Designing a minibinder against T cell receptor alpha variable 26-1

The target is T cell receptor alpha variable 26-1: MRLVARVTVFLTFGTIIDAKTTQPTSMDCAEGRAANLPCNHSTISGNEYVYWYRQIHSQGPQYIIHGLKNNETNEMASLIITEDRKSSTLILPHATLRDTAVYYCIVRV

The starting binder is: DAIELFLEILEEYDEDVLPDGFESVEELREFMREAIENSDGEFVLFLFEFDDGDDHINISVLARR

In silico complex, binder last:
């Protein structure tokens, strides 16, 4: 099975780090309100970009947005990158049923 | 359904990548579905951070109640 071909973000898997003992972090979102998706990338280098993709069932990953250091906005979302570039947030301005998906945050050149 | 898509991706990738404390995709599914059932919101956002020492992969699953 070609890992890159099915999921472009799954280059490596390792030990999962979570704020809770062994469980993923979860939070509620209200329909019609912004959904804020965090990404941590403390090891980002100066020539790497932050990319966001999403995957909806029966389709391959869909590009959403990318940025280097400036905030970006397009038709789908806004990307907010911190001044130190160690974290970023994807903002989906109005969460709807159409936004239910698996979202990937990737750092690359 | 975003939860089922996420679980399908994990099964295709390798069962060894399950979060700590989960021995099967079924255990993870039950956890995620219980979070949905117990939620007050219309959506639940799940945050997964995968780390192999060199790279971090941040995966978010936005799922509907």
């Amino acid at each position: 099975m070609r890992l890159v071909a099915r999921v472009t973000v799954f280059l490596t898997f390792g030990t999962i780090i979570d704020a809770k003992t062994t469980q993923p972090t979860s939070m509620d979102c209200a329909e019609g309100r912004a959904a804020n998706l965090p990404c941590n990338h403390s090891t980002i280098s100066g020539n790497e970009y932050v990319y966001w993709y999403r995957q909806i069932h029966s389709q391959g990953p869909q590009y959403i947005i990318h940025g280097l250091k400036n905030n970006e906005t397009n038709e789908m979302a806004s990307l907010i990158i911190t001044e130190d570039r160690k974290s970023s947030t994807l903002i989906l301005p109005h969460a709807t049923l159409r936004d239910t998906a698996v979202y990937y945050c990737i750092v690359r050149v | 359904d975003a939860i089922e898509l996420f679980l399908e991706i994990l099964e295709e990738y390798d069962e060894d990548v399950l979060p700590d404390g989960f021995e099967s995709v079924e255990e993870l599914r039950e956890f995620m579905r219980e979070a949905i059932e117990n939620s007050d919101g219309e959506f639940v956002l799940f945050l997964f951070e995968f780390d192999d020492g060199d790279d971090h992969i941040n995966i978010s699953v936005l799922a509907r109640r």

Every structure here, and every verdict on whether binding rises, falls or holds, is computed rather than measured.

The first candidate combines Asp51Asn and Leu62Asp. Binder Asp51 grazes target Ile17, while Leu62 lies against target Asp99 and Tyr103 and pairs its backbone with Ala101. Is this bad news for binding? Yes, predicted binding suffers badly, and the candidate cannot be reliably placed on the target. Putting a negative charge beside Asp99 is a plausible cause, though neither substitution is tested alone.

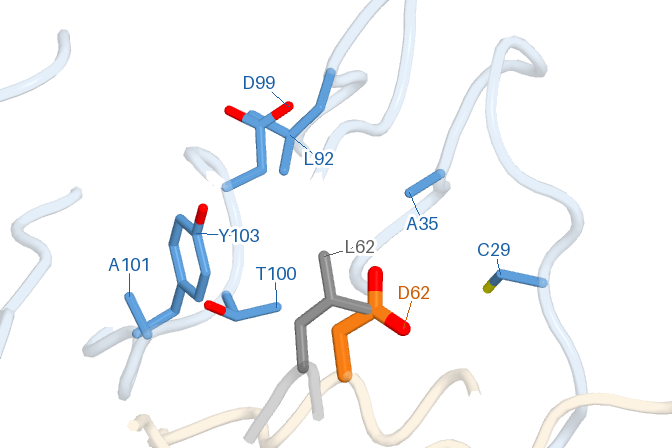
Leu62Asp overlaid on the earlier pose near target Asp99 and Tyr103, with the old side chain gray, the new one orange and target residues blue. Only one of the repeated predictions is pictured each time, with dashes for its possible hydrogen bonds; some don't hold up in repeat predictions, and the text doesn't count them.

Binder Tyr13, in the first helix, rests against target Phe10 and Phe13, and binder Phe46 touches target Ser26. Are Tyr13Thr and Phe46Gln a gain or a loss? Seemingly a large loss in predicted binding, again with no trustworthy pose. Both replace rings with polar side chains, which may remove surface needed for contact or folding.

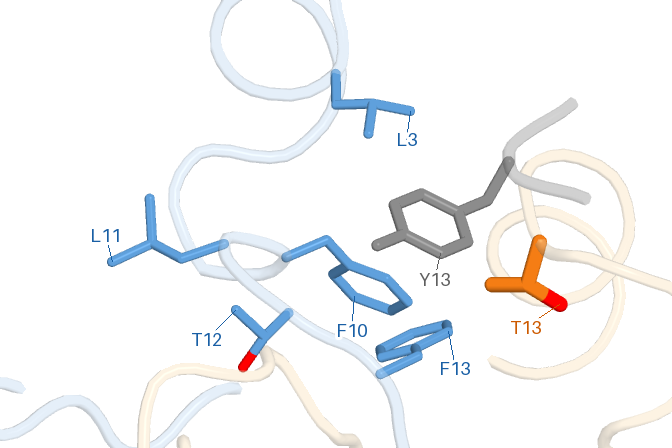
Tyr13Thr overlaid on the earlier pose near target Phe10 and Phe13.

Tyr13Phe alters the same helix position, and Phe22Ile changes a binder loop residue lying on target Pro24. Is this pair deleterious? No, it is predicted to be neutral, so the parent sequence stands. The new phenylalanine still meets target Phe10, while Ile22 only brushes Pro24. The tyrosine hydroxyl appears dispensable.

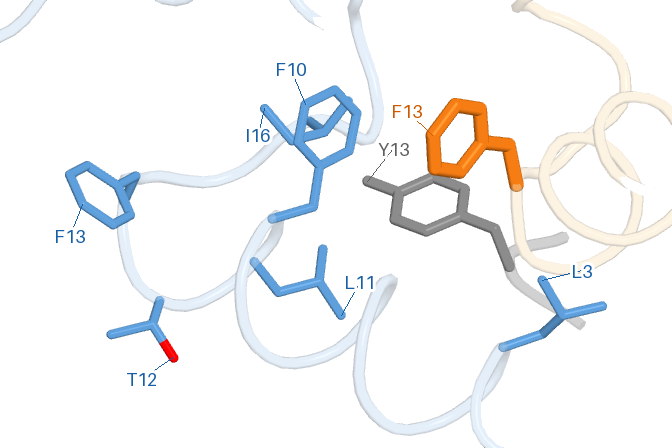
Tyr13Phe with target Phe10 and Phe13.

Binder Arg64 leans on target Leu97. Would an Arg64Leu candidate outcompete the parent sequence? No, it is expected to lose. Leucine keeps that contact and binder Leu18 gains a backbone hydrogen bond to target Thr21, but binder Phe6 leaves target Val102. The local contacts do not explain the loss.

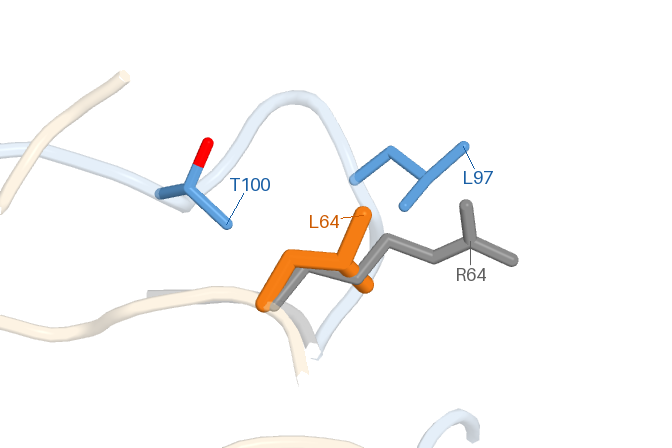
Arg64Leu with target Leu97 and Thr100.

Binder Leu47, in the first strand, pairs its backbone with target Thr25 and touches Met27 and Pro38. Does Leu47Gln weaken or strengthen the association? It strengthens it in the prediction, and the substitution enters the parent sequence. Glutamine keeps the Thr25 and Pro38 contacts but gives up Met27. No new bond explains the gain, though a polar amide may suit a spot near exposed target backbone.

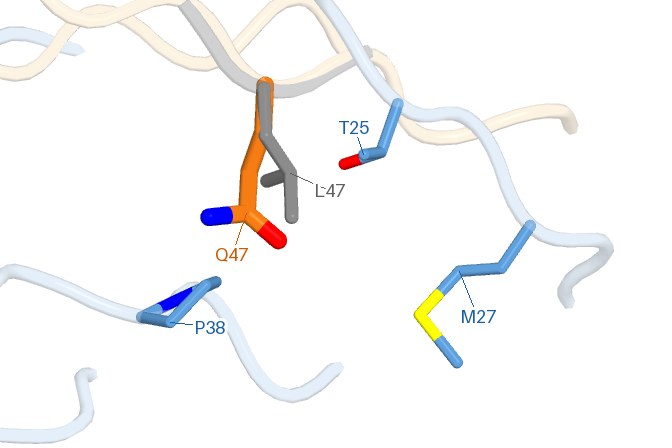
Leu47Gln with target Thr25, Met27 and Pro38.

Binder Phe43 covers target Cys29 to Glu31, Ala95 to Leu97, and Thr100, while binder Leu45 meets target Met27 and Leu37. Do Phe43Leu and Leu45Phe spell trouble? Yes, modelled binding suffers. Phe45 additionally reaches Pro38, but Leu43 loses Ala30, Glu31 and Thr100, and binder Glu42 loses its backbone bond to Cys29. The smaller residue at 43 may cover its patch too sparsely, although either substitution could be responsible.

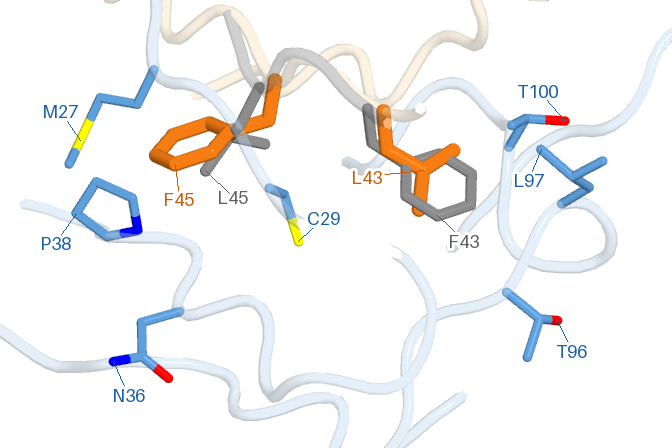
Phe43Leu and Leu45Phe with target Met27, Cys29, Pro38 and Leu97.

Binder Glu42 bonds to the backbone of target Cys29 but sits near the like charge of Glu31. Binder Ser60, in the second strand, touches target Leu37 and pairs with Tyr103. Would you call Glu42Asn with Ser60Leu a gain or a loss? The prediction is a gain, and both are carried forward. In a shifted pose, Leu60 reaches target Pro38 and Trp52 as well, while Asn42 makes little contact. Binder Arg64 forms a salt bridge with Glu31 and Gln47 bonds to the Pro38 backbone, though the binder's loop loses hydrogen bonds to target Asp28. Better hydrophobic filling and reduced repulsion could each contribute.

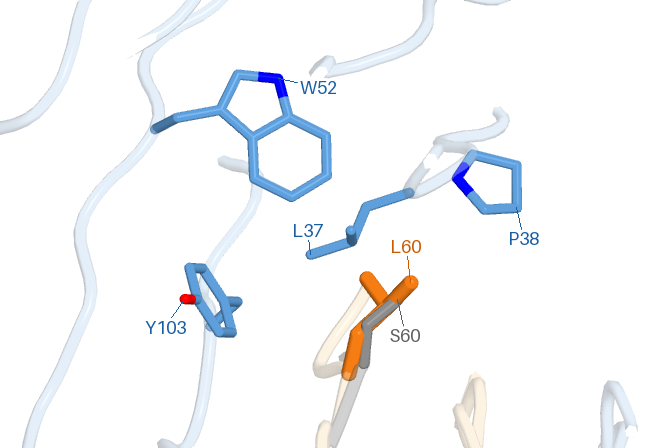
Ser60Leu with target Leu37, Pro38 and Trp52, the old binder overlaid on the new pose.

Binder Asn58 touches target Cys39, hydrogen bonds to the Asn40 backbone and pairs with Cys105. Is Asn58Leu deleterious? Yes, according to the prediction. Leucine lies against both cysteines and keeps the backbone pairing, but its side chain cannot hydrogen bond. Binder Gln47 and Glu49 also lose their bonds to target Pro38 and Asn40, suggesting that asparagine supports a polar network.

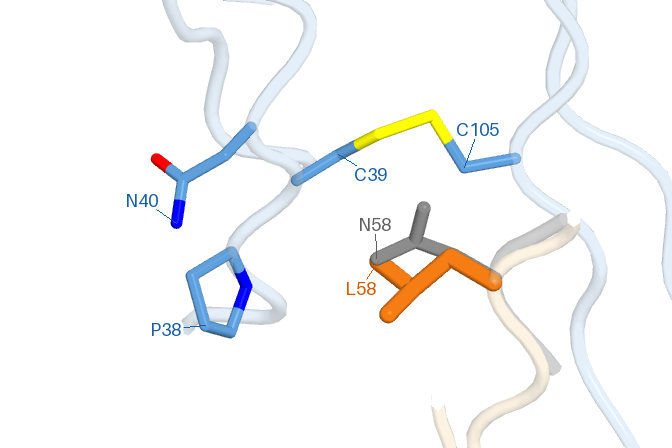
Asn58Leu with target Cys39, Asn40 and Cys105, the old binder overlaid on the new pose.

Binder Asn42 only skims target Asp28 and Ala30, whereas Phe43 spreads over the patch around target Leu97. Would Asn42Tyr with Phe43Ser beat the parent sequence? No, it is expected to lose by a wide margin. The pose moves and Tyr42 meets Asp28, but Ser43 leaves the patch, merely grazing target Met27 and Cys29. Loss of the ring is the likelier cause.

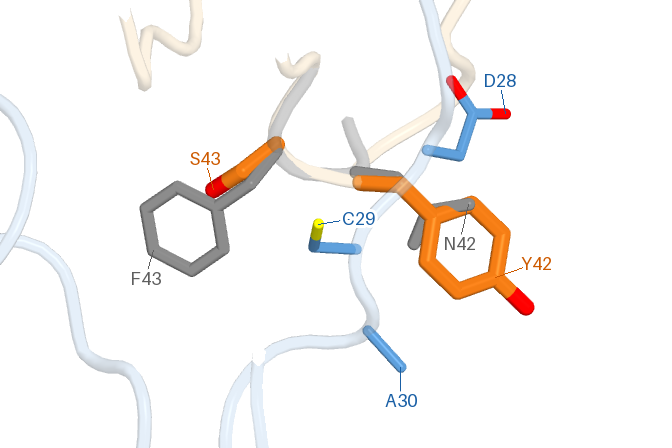
Asn42Tyr and Phe43Ser with target Asp28, Cys29 and Ala30, the old binder overlaid on the new pose.

Binder Ile9 sits against target Val102. Does Ile9Met loosen or tighten the complex? It is predicted to do neither, and is not kept. The pose shifts and methionine meets target Tyr104 instead, apparently exchanging one hydrophobic contact for a comparable one.

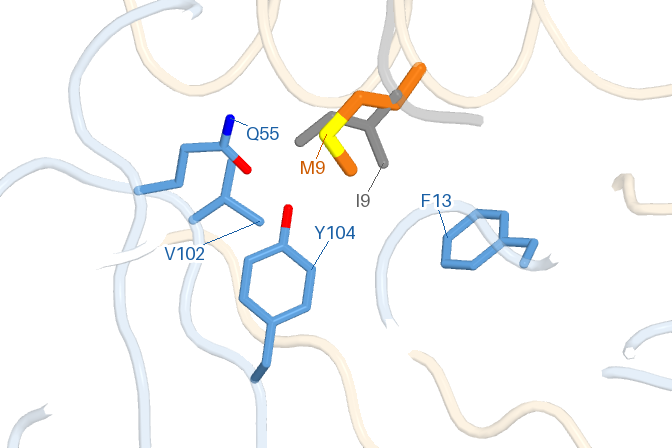
Ile9Met with target Val102 and Tyr104, the old binder overlaid on the new pose.

Asn42Glu restores the acid at a lightly engaged loop position. With it comes Gln47Phe, replacing a residue that bonds to the target's Pro38 backbone and, in the current parent model, meets target Thr8 and Phe10. Is this bad news? Yes, predicted binding falls. In a shifted pose, Phe47 pairs with Thr25 and touches Pro38 without the hydrogen bond, while Glu42 regains its Cys29 bond but again faces Glu31. The missing amide and the repulsion are both plausible costs.

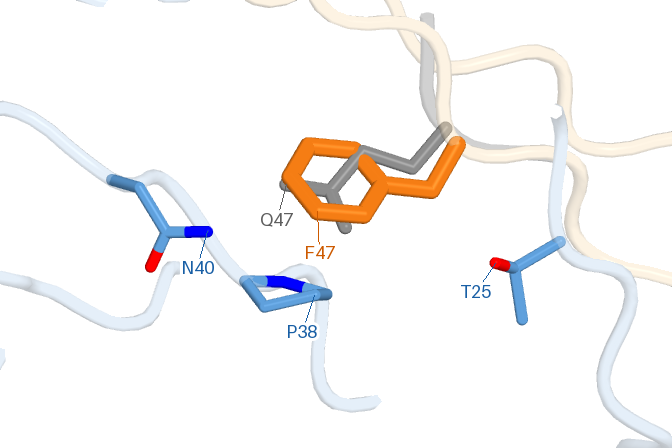
Gln47Phe with target Thr25, Pro38 and Asn40, the old binder overlaid on the new pose.

In the parent model, binder Phe22 grazes target Val7 and Phe46 rests on target Val9. Do Phe22Tyr and Phe46Leu amount to a gain or a loss? Seemingly a loss, as modelled. The pose changes, leaving Tyr22 faintly touching target Pro24 and Leu46 against Ser26. These contacts offer no clear explanation.

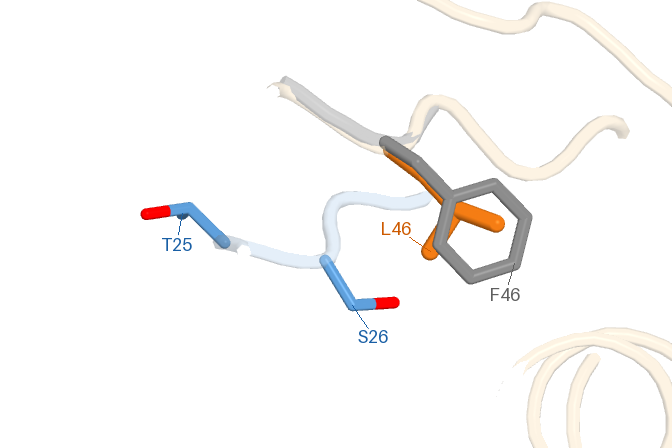
Phe46Leu with target Thr25 and Ser26, the old binder overlaid on the new pose.

Binder Leu5 contacts target Gln55, Ile56 and Val102, and binder Leu45 here meets target Phe10 and Leu37. Are Leu5Met and Leu45Phe deleterious? Yes, they are predicted to be. As the pose shifts, Met5 adds target His57 and Phe45 lies across Met27, Leu37 and Pro38. Both candidates carrying Phe45 fare worse, hinting that its ring fits poorly, though it is never tested alone.

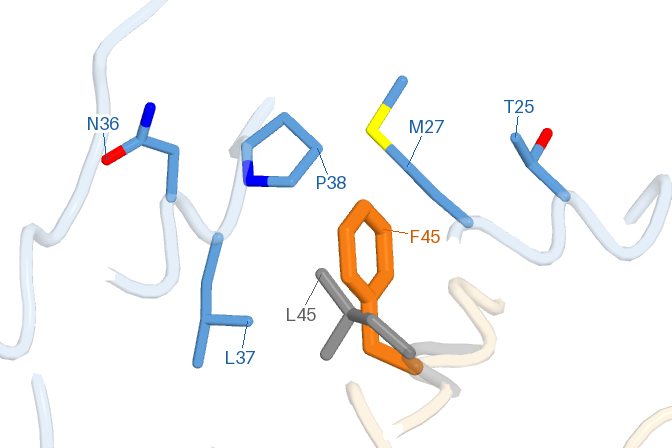
Leu45Phe with target Met27, Leu37 and Pro38, the old binder overlaid on the new pose.

Binder Tyr13 now has no stable target contact, and Ala35, in the second helix, just brushes target Val9. Would Tyr13Phe with Ala35Arg outcompete the parent sequence? Yes, it is expected to, and both substitutions are kept. In the new pose, binder Phe13 meets target Phe13, while Arg35 hydrogen bonds to target Ser26 and forms a salt bridge with Asp28. Since Tyr13Phe earlier belonged to a neutral pair, arginine is the likelier contributor, although it is not isolated.

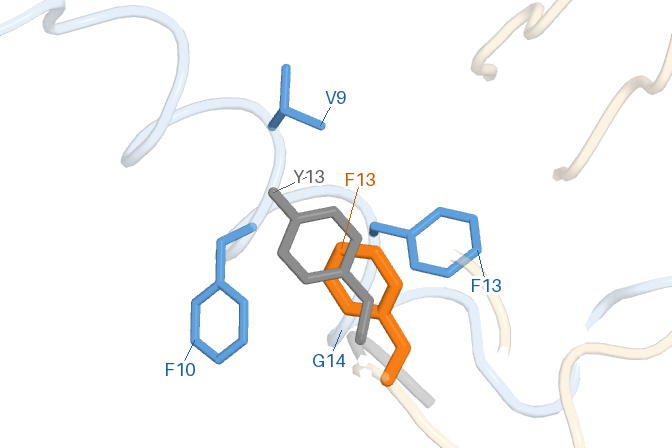
Tyr13Phe with target Phe10 and Phe13, the old binder overlaid on the new pose.

Binder Gln47 now pairs with target Thr25 and bonds to the Pro38 backbone, and Phe48 lies on target Pro24. Do Gln47Glu and Phe48Tyr weaken or strengthen the association? They weaken it in the prediction. Tyr48 keeps Pro24, while Glu47 trades the Pro38 hydrogen bond for one to Thr25. Glutamate cannot donate to a backbone carbonyl as glutamine can, which may account for the decline.

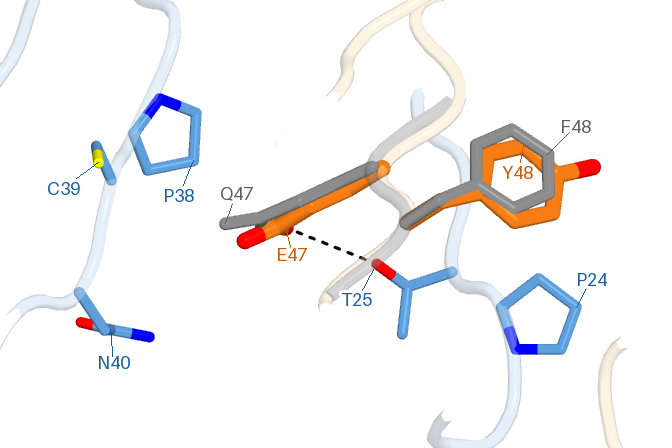
Gln47Glu and Phe48Tyr with target Pro24, Thr25 and Pro38.

Binder Phe43 still covers the target's Leu97 patch, and Phe50 touches target Ile16. Are Phe43Lys and Phe50Gly bad news? Yes, predicted binding suffers. The pose shifts and Lys43 forms a salt bridge with target Asp99, but the broad ring contact and the backbone bond to Cys29 disappear. Gly50 makes almost no contact. The charge pair probably cannot repay the loss of both rings.

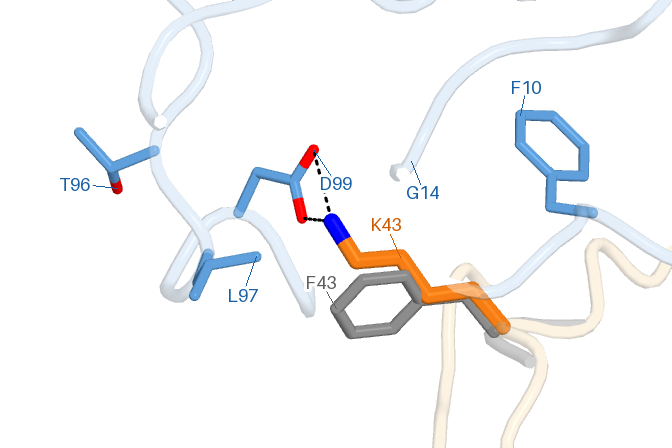
Phe43Lys with target Thr96, Leu97 and Asp99, the old binder overlaid on the new pose.

The best design carries Tyr13Phe, Ala35Arg, Glu42Asn, Leu47Gln and Ser60Leu. It is predicted to bind far better than the starting binder, with a confidently modelled interface.

Its sequence is: DAIELFLEILEEFDEDVLPDGFESVEELREFMRERIENSDGNFVLFQFEFDDGDDHINILVLARR

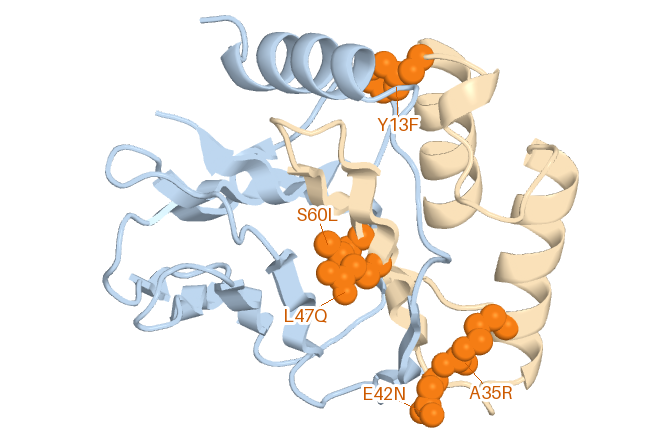
The final complex, with the target pale blue, the binder pale orange and the substituted side chains as orange spheres.

The predictions favor a binder whose strands pair with the target's backbone, through binder positions 43, 45 and 47 along target Cys29, Met27 and Thr25, and 58, 60 and 62 along Cys105, Tyr103 and Ala101. They favor phenylalanine at 43 over the Leu97 patch, leucine at 45, 60 and 62, and an aromatic ring at 13 facing the target's N-terminal phenylalanines. Much of this evidence comes from paired substitutions.

Among polar residues, the predictions favor amides at binder positions 47 and 58, near the backbone of target Pro38 and Asn40, a neutral residue at 42, and arginines at 35 and 64 opposite target Asp28 and Glu31. They disfavor acids beside target Glu31 or Asp99, a bulky ring at binder position 45, giving up the rings at 43 or 46, and trading hydrogen-bonding amides for hydrophobic bulk.